# Sequence changes in a nanobody against a DUF779 domain-containing protein

## The starting design and how it sits

The target is a DUF779 domain-containing protein from Betaproteobacteria, and the binder is a nanobody of 117 residues. Structures and outcomes alike are computed: every change in binding described here is a prediction, and none has been measured. Residues are numbered sequentially along each chain, so the nanobody numbers do not follow an antibody scheme.

Target sequence: MAIQRVVASDAALNLINDLKLRHGELIFHQSGGCCDGSAPMCFAAGEFMLGDADILLGEIGNVPFYMSKSQYEYWKHTQLIIDAIPGNGGMFSLERPSGLRFITRSRLFTDEELSDL

Starting nanobody sequence: QVQLVESGGGLVQAGDSLRLSCAASGRTYSIRLSGWFRQAPGKERERVASISSRTGSTDYADSVKGRFTISRDNAKRTLYLQMNTLKPEDTAVYYCAALADFNKEYWGQGTQVTVSS

Predicted structure:
Amino acid sequence: MAIQRVVASDAALNLINDLKLRHGELIFHQSGGCCDGSAPMCFAAGEFMLGDADILLGEIGNVPFYMSKSQYEYWKHTQLIIDAIPGNGGMFSLERPSGLRFITRSRLFTDEELSDL
Amino acid sequence: QVQLVESGGGLVQAGDSLRLSCAASGRTYSIRLSGWFRQAPGKERERVASISSRTGSTDYADSVKGRFTISRDNAKRTLYLQMNTLKPEDTAVYYCAALADFNKEYWGQGTQVTVSS
Repeated sequence: MAIQRVVASDAALNLINDLKLRHGELIFHQSGGCCDGSAPMCFAAGEFMLGDADILLGEIGNVPFYMSKSQYEYWKHTQLIIDAIPGNGGMFSLERPSGLRFITRSRLFTDEELSDL
Repeated sequence: QVQLVESGGGLVQAGDSLRLSCAASGRTYSIRLSGWFRQAPGKERERVASISSRTGSTDYADSVKGRFTISRDNAKRTLYLQMNTLKPEDTAVYYCAALADFNKEYWGQGTQVTVSS
């Protein structure tokens, strides 16, 4: 059984589907420092260009989810759970006009899950 | 860090054109996306246009497509918004914005655009 490093709640999946209908192909990018305030951002594919320091963490709702290498070192022992809640999304994030925002929740992988990665 | 300063706002009549400028200073090499937002009284700040720093790819709000053009001059570190065929509904404070590495957000102070009928 493959353990995924990033997954999405039903609320996030519903928002992803709505954004695909309005904008076409999407990408997610989570970048930030070591502390609080990190949030995933959703862009139309091609609007946000990836750099050499970005890695593919996985997919949510068939949308690739990228993370900076520095963020990966911080999060690599946790499963990211992308949720959607009321609020203002990031300034350039596609969900901002909807009155919803993506957030990152997390849990530690179990020892068994880590061995399967 | 990045500093953004808008200019070019003013009072015009419906059908007129205006060109907004946004001068950027500081660590502008870290900017991945730039754009223009606007906020009318009592409303949430909305994205008007965006441009990718590396590719030049652009995106526009439906309400301004065909009338507004975002562009930039890398040598002058200046972002522009050409606003043609202005309508009273375009009346707002216009903000220059940038998204840099680590999803760091920068905003200008805003410039007022007023379109009389």

In the predicted complex, all three CDRs face a largely nonpolar patch of the target. The binder's L33 (CDR1) and L99 (CDR3) both pack against target F43 and F92, while A97 and framework F37 rest on target M91 and F92. Around this core the contacts are more polar. The binder's R32 packs on target F48 and forms a salt bridge with target D54, S50 hydrogen-bonds to target E47, and R54 lies against target M49. The binder's D59 sits near target E47, a pairing of like charges. At the far end of CDR3, F102 and N103 reach target G32 and S31.

Each variant below is built on the working design, meaning the best predicted binder so far. A variant takes over that role only if it is predicted to bind better.

## R32W + Y106K

The binder carrying R32W + Y106K is predicted to underperform the starting design in binding the target. R32 in CDR1 had packed on target F48 and paired with target D54, while Y106 in CDR3 made only slight contact with target M91. The variant's pose is not reliable enough to say where the new side chains go. Tryptophan has no charge to offer D54, which may contribute, but the two substitutions are not separated. The starting design remains the working design.

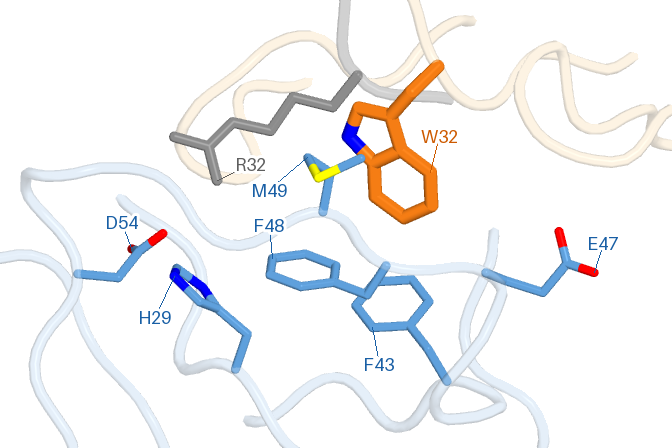
R32W in close-up, with the old side chain gray, the new one orange and target residues, including F48, M49 and D54, in blue. Throughout, dashed lines are the polar contacts of just the one model drawn; the description keeps to bonds found in a majority of the models.

## R32A + A97R + L99H

With R32A + A97R + L99H, the binder is predicted to grip the target far worse. The substitutions touch three contact points: R32 with its salt bridge to target D54, A97 against target M91 and F92, and L99 against target F43 and F92. No trustworthy pose is available for the replacements. Placing a charged arginine and a polar histidine where small or nonpolar side chains met aromatic residues probably costs binding, though the share of each change is unknown.

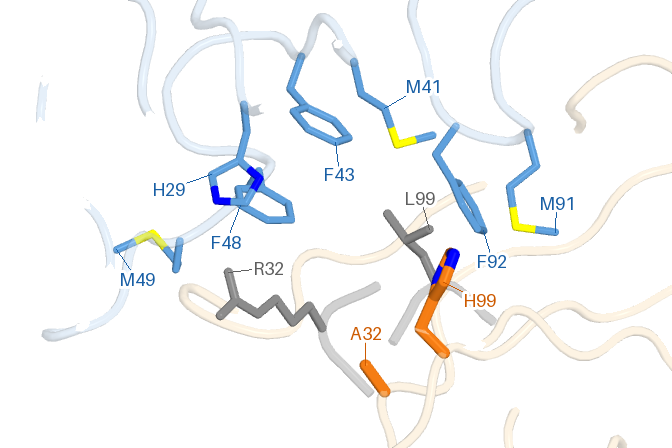
L99H and R32A, with the variant laid onto the earlier design's pose, near target F43, F48, M49 and F92.

## S52R

Against the target, S52R makes for a far worse binder by prediction. Serine 52, in CDR2, only grazes target E47 and M49 in the working design. Arginine's positive charge might be expected to suit E47, yet the predicted loss is large, and here a single substitution is responsible. The side chain's size is a likelier problem than its charge, but the uncertain pose cannot confirm this.

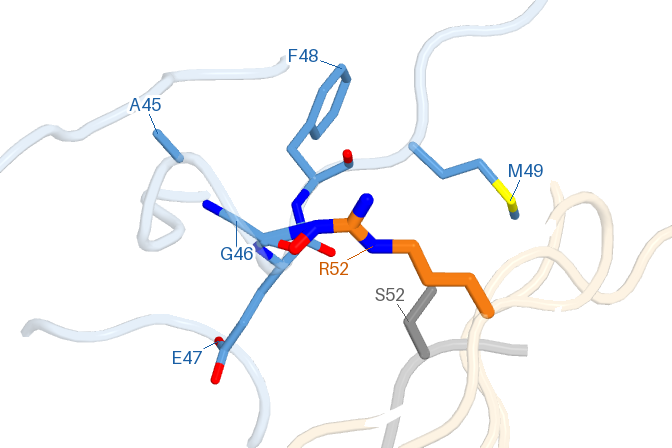
S52R in close-up, with target A45, G46, E47, F48 and M49.

## S50N + Y106H

The binder carrying S50N + Y106H is predicted to match the working design in binding the target. In CDR2, N50 keeps the hydrogen bond that S50 made to target E47 but gives up its packing on target F92. In CDR3, H106 loses the slight touch that Y106 had on target M91. Asparagine is polar like serine, which may be why the exchange is tolerated. With no predicted gain, the working design is unchanged.

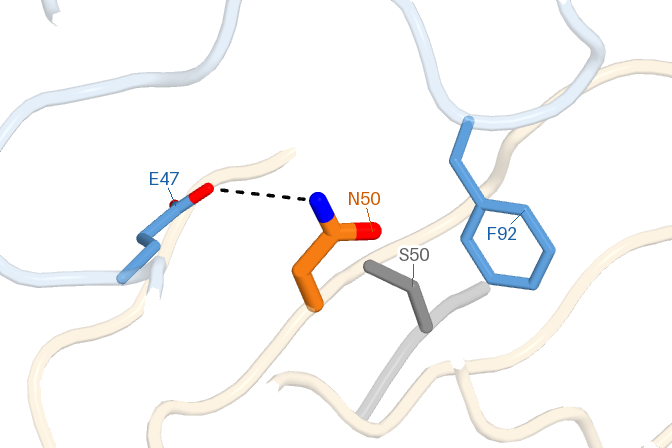
S50N in close-up, with target E47 and F92.

## L33R + S50M + A98D

With L33R + S50M + A98D, the binder is predicted to grip the target worse. L33 had packed on target F43 and F92, S50 had hydrogen-bonded to target E47, and A98 had lightly touched target M91 and F92. The new side chains cannot be placed with confidence. A plausible reason is that the set puts charge beside nonpolar target residues, at positions 33 and 98, but no single substitution can be blamed.

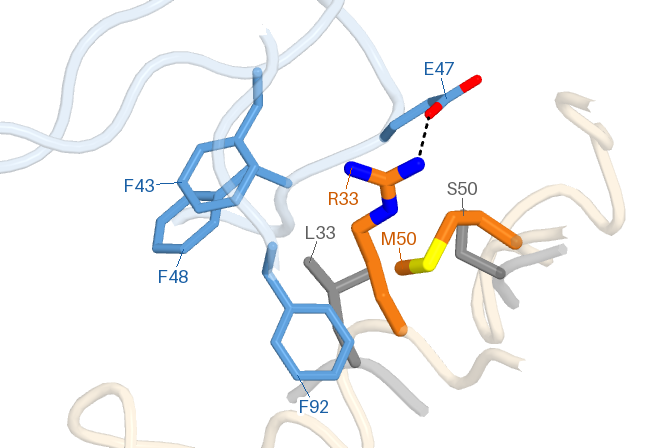
L33R and S50M in close-up, with target F43, E47, F48 and F92.

## L33I + D59Y

Against the target, L33I + D59Y makes for a better binder by prediction, and it becomes the working design. In CDR1, I33 keeps the packing of L33 on target F43 and F92 and adds contact with E47. In CDR2, D59 had placed a negative charge near the equally negative E47; Y59 instead packs on target L94. Removing that like-charge pairing probably helps, although the two substitutions were made together and their contributions cannot be divided.

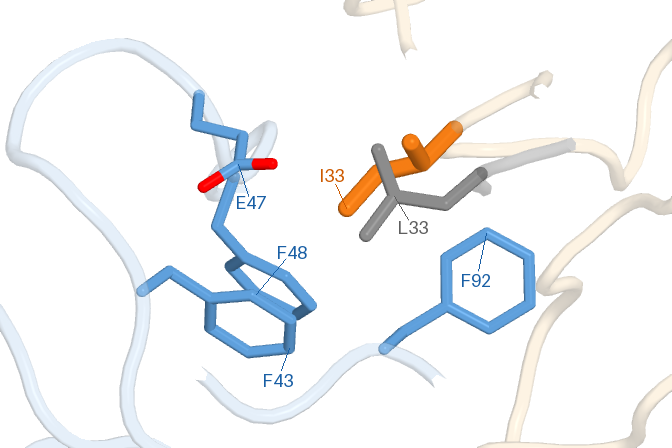
L33I in close-up, with target F43, E47, F48 and F92.

## S57Y + F102D

The binder carrying S57Y + F102D is predicted to outperform the working design, which it replaces. S57, in CDR2, had barely reached target G46 and E47, whereas Y57 packs on A44, G46 and E47. F102, in CDR3, had only brushed target S31 and G33, and D102 makes no steady contact. Elsewhere the binder loses two hydrogen bonds, from R32 to the backbone of target M49 and from S50 to target E47. The larger surface of tyrosine may outweigh these losses, but the pair is not resolved into its parts.

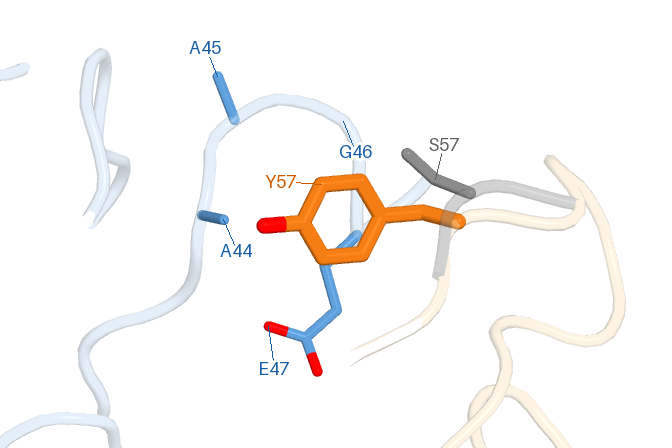
S57Y in close-up, with target A44, A45, G46 and E47.

## S52T + N103Q

With S52T + N103Q, the binder is predicted to grip the target far worse. T52 still packs on target E47 but loses the hydrogen bond that S52 made to that residue's backbone. Q103 packs on target S31 just as N103 did. Two further contacts vanish: I33 with target E47, and the hydrogen bond from framework E44 to target N88. The lost polar contacts fit the direction of the result, but hardly account for its size.

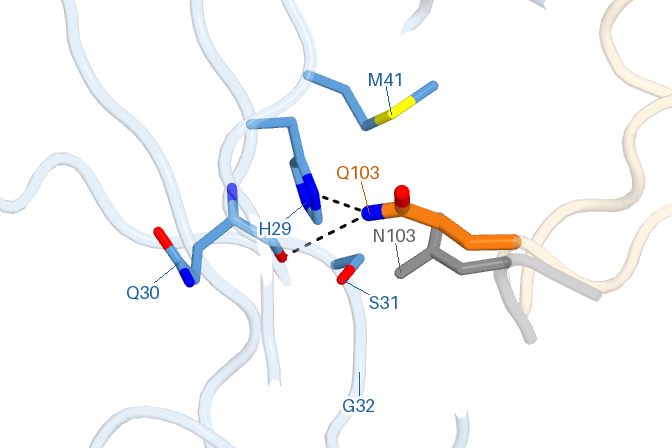
N103Q in close-up, with target H29, Q30, S31, G32 and M41.

## Y57V + N103L

Against the target, Y57V + N103L makes for a worse binder by prediction. V57 keeps contact with target G46 and E47 but no longer reaches A44. L103 keeps S31 and adds H29. There are gains elsewhere too, including a salt bridge from the binder's E44 to target R96. Since contacts are gained overall, they do not explain the decline; the smaller side chain at position 57 is one possible cause. The working design keeps Y57 and N103.

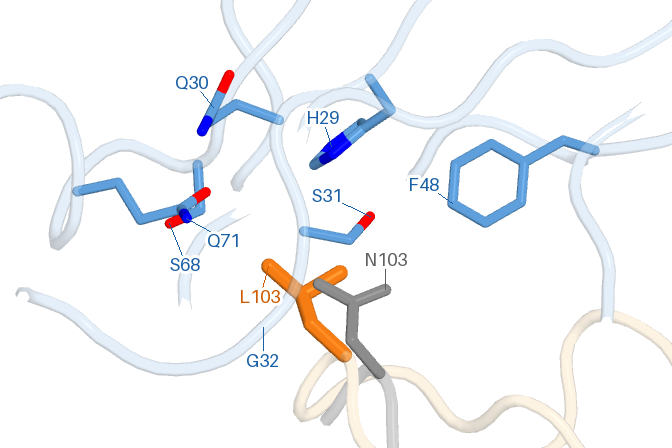
N103L in close-up, with target residues including H29, S31 and F48.

## I33V + R54D + T55D

The binder carrying I33V + R54D + T55D is predicted to match the working design. V33 still packs on target E47 and F92, exchanging F43 for F48, and D54 packs on target M49 as R54 did. D55 loses the hydrogen bond that T55 made to the backbone of target G46. Other contacts shift in both directions: R32 gains M49 and L99 gains F48, while Y59 loses L94 and S52 loses its hydrogen bond to the backbone of E47. These gains and losses may roughly cancel. The working design stands.

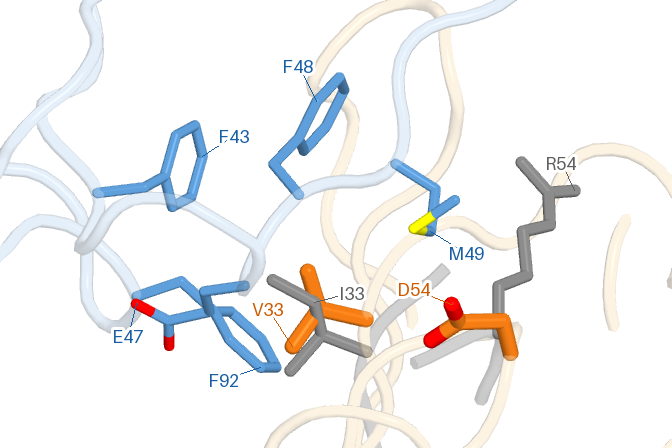
I33V and R54D in close-up, with target F43, E47, F48, M49 and F92.

## R54K + A98G

With R54K + A98G, the binder is predicted to grip the target about the same. K54 packs on target M49 as R54 did, and G98 touches target F92 as lightly as A98. Lysine keeps both the positive charge and a long side chain, which plausibly explains why so little changes. Neither substitution is carried forward.

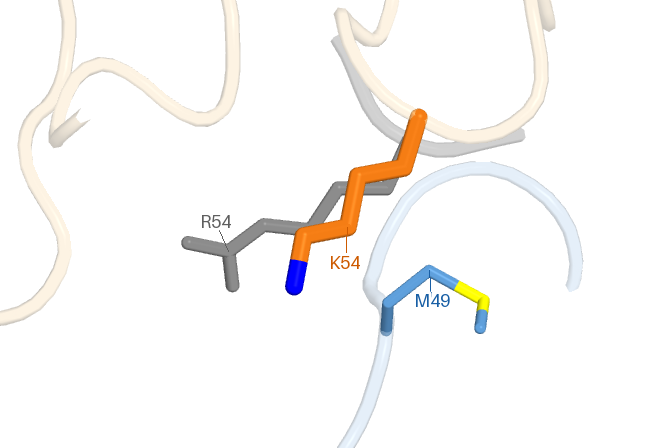
R54K in close-up, with target M49.

## I33L + L99V

Against the target, I33L + L99V makes for a worse binder by prediction. L33 packs on the same target residues as I33, namely F43, E47 and F92. V99 holds on to F92 but loses F43, and E105 loses its own packing on F92. Valine is shorter than leucine, so reduced reach at position 99 may matter, though the pair leaves the effect of L33 open.

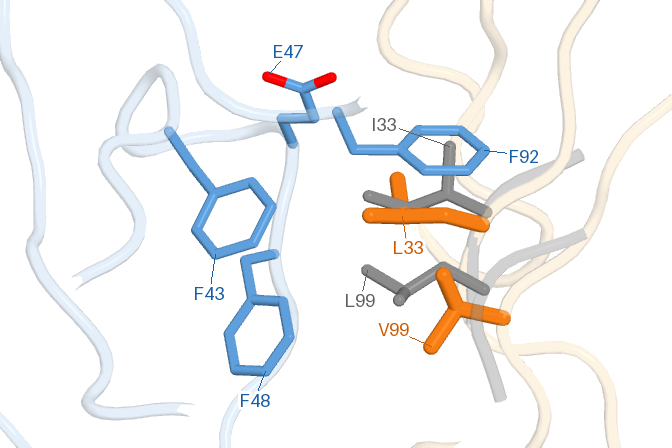
I33L and L99V in close-up, with target F43, E47, F48 and F92.

## A100D

The binder carrying A100D is predicted to outperform the working design and takes its place. Position 100, in CDR3, has no steady contact with the target before or after the substitution. The changes appear at its neighbors: N103 now packs on target M41, and E105 hydrogen-bonds to the backbone of target M91. As this is a single substitution, the predicted gain belongs to it. An indirect effect on the CDR3 loop seems likely, but the contacts do not show how it arises.

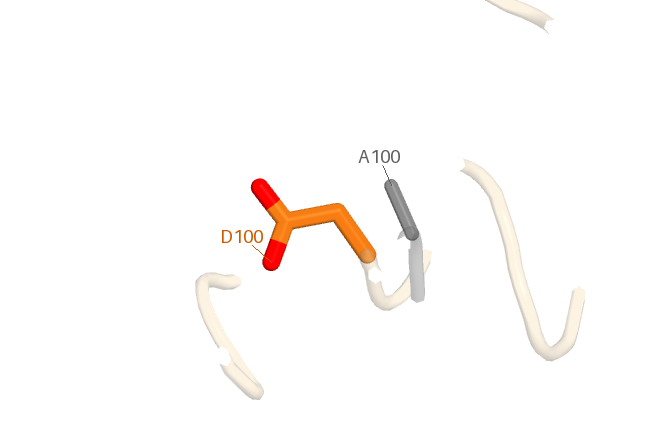
A100D in close-up, where no target residue is close enough to be drawn.

## S50V + R54K

With S50V + R54K, the binder is predicted to grip the target far worse. V50 packs on target E47 and F92, which S50 only grazed, and K54 keeps its place on M49. N103 gains packing on target S31, while framework R47 loses F92. These contacts do not explain so large a drop. R54K was part of a neutral variant earlier, so suspicion falls on S50V, perhaps because a nonpolar side chain is poorly matched to charged E47.

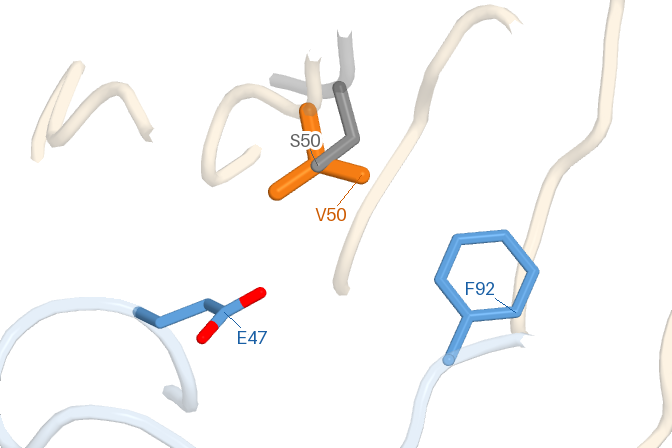
S50V in close-up, with target E47 and F92.

## I33R + S50K + Y59R

Against the target, I33R + S50K + Y59R makes for a far worse binder by prediction. I33 had packed on target F43, E47 and F92, while S50 lightly touched E47 and F92, and Y59 lightly touched H23. The replacements have no dependable pose. Three added positive charges might attract E47, but they also face a mostly nonpolar surface, which may be the greater cost. The set does not show which substitution does the most harm.

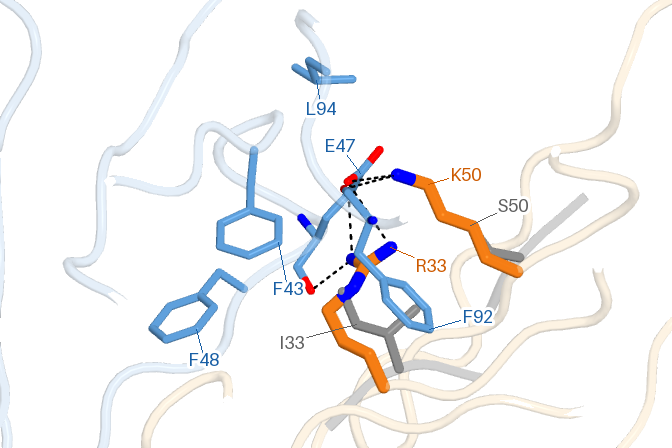
I33R and S50K in close-up, with target F43, E47, F48, F92 and L94.

## I33L + T55S + N103L

The binder carrying I33L + T55S + N103L is predicted to underperform the working design. L33 and S55 reproduce the contacts of I33 and T55. L103 gives up the hydrogen bond from N103 to target H29, yet packs on H29, S31, M41, F43 and F48. On contacts alone the variant should not lose, so the result is unexplained. Leucine at position 33 has now appeared in two variants with weaker predicted binding, each time with other changes.

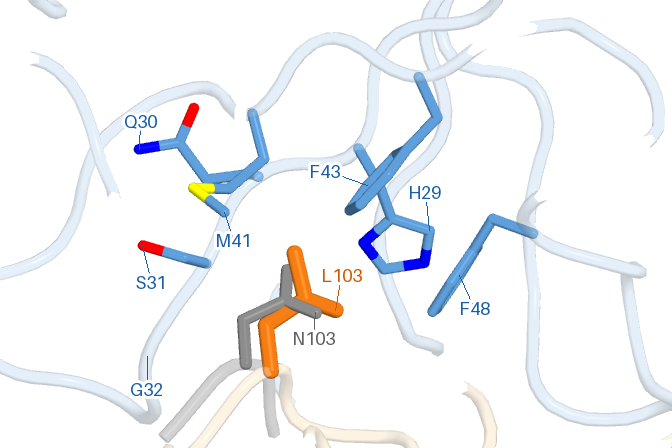
N103L in close-up, with target H29, S31, M41, F43 and F48 among the residues drawn.

## S34N

With S34N, the binder is predicted to grip the target far worse. S34, at the end of CDR1, makes only a faint contact with target F92, and N34 cannot be positioned reliably. This substitution stands alone, so the large predicted loss is its own. Asparagine is bulkier than serine and may not fit the space, but the contacts cannot settle the point.

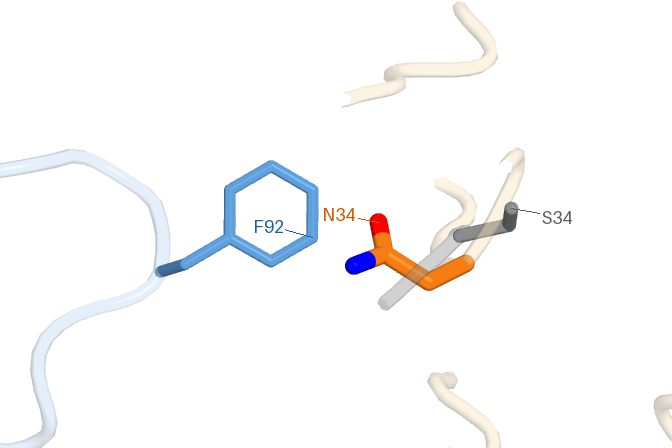
S34N, with the variant laid onto the earlier design's pose, near target F92.

## D101R + N103L + E105I

Against the target, D101R + N103L + E105I makes for a better binder by prediction, and it becomes the working design. R101 only skims target F48, much as D101 only skimmed H29 and S31. L103 trades a hydrogen bond to H29 and packing on M41 for packing on H29, S31, F43 and F48. I105 loses the hydrogen bond that E105 made to the backbone of target M91, but packs on both M91 and F92. R32 also regains its hydrogen bond to the backbone of M49. Nonpolar side chains against a nonpolar patch offer a reasonable explanation, shared among three substitutions.

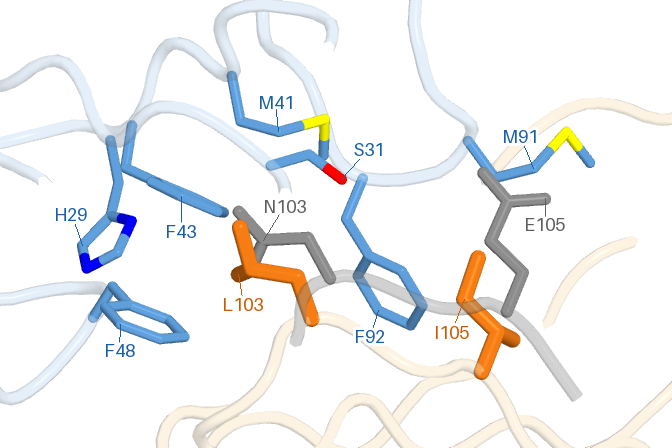
N103L and E105I in close-up, with target H29, S31, F43, F48, M91 and F92 among the residues drawn.

## The final design

This last variant is the best of the series, and is predicted to bind far better than the starting design. It carries L33I, S57Y, D59Y, A100D, D101R, F102D, N103L and E105I.

Final nanobody sequence: QVQLVESGGGLVQAGDSLRLSCAASGRTYSIRISGWFRQAPGKERERVASISSRTGYTYYADSVKGRFTISRDNAKRTLYLQMNTLKPEDTAVYYCAALDRDLKIYWGQGTQVTVSS

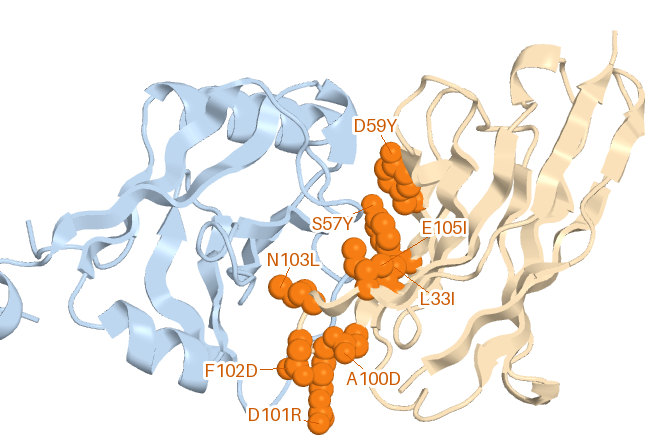
The whole final complex, with the target in pale blue, the binder in pale orange and the side chains that differ from the start as orange spheres.

## What this target wants from a binder

The predictions favor a nonpolar center facing target F43, F48, M91 and F92. Binder positions 33, 97, 99 and 105 carry much of it. Position 33 suits isoleucine, and valine appears tolerable; leucine is less favored in combination, and arginine occurs only in weaker variants. Leucine is the safest choice at 99, since histidine and valine both accompany losses. Position 97 is best left as alanine, and isoleucine at 105 comes with a gain.

Around target E47, the predictions favor small polar side chains at positions 50 and 52. Asparagine is tolerated at 50, whereas methionine, valine and lysine all appear in weaker variants. At 52, arginine alone is strongly unfavorable. Tyrosine at 57 and 59 accompanies gains, and replacing D59 also removes a negative charge near E47. Arginine at 32 is worth keeping, because both variants that replace it are predicted to be weaker. Position 54 is more forgiving, and lysine or aspartate there can leave predicted binding unchanged.

Two lessons go beyond direct contact. Serine 34 barely touches the target, yet should be kept, while aspartate at 100 helps without touching it at all. Position 103 remains uncertain: leucine makes broad contacts there, but belongs to two weaker variants as well as the best one. Above all, the predictions advise against placing charge in the nonpolar center, and against judging a substitution by its number of contacts alone.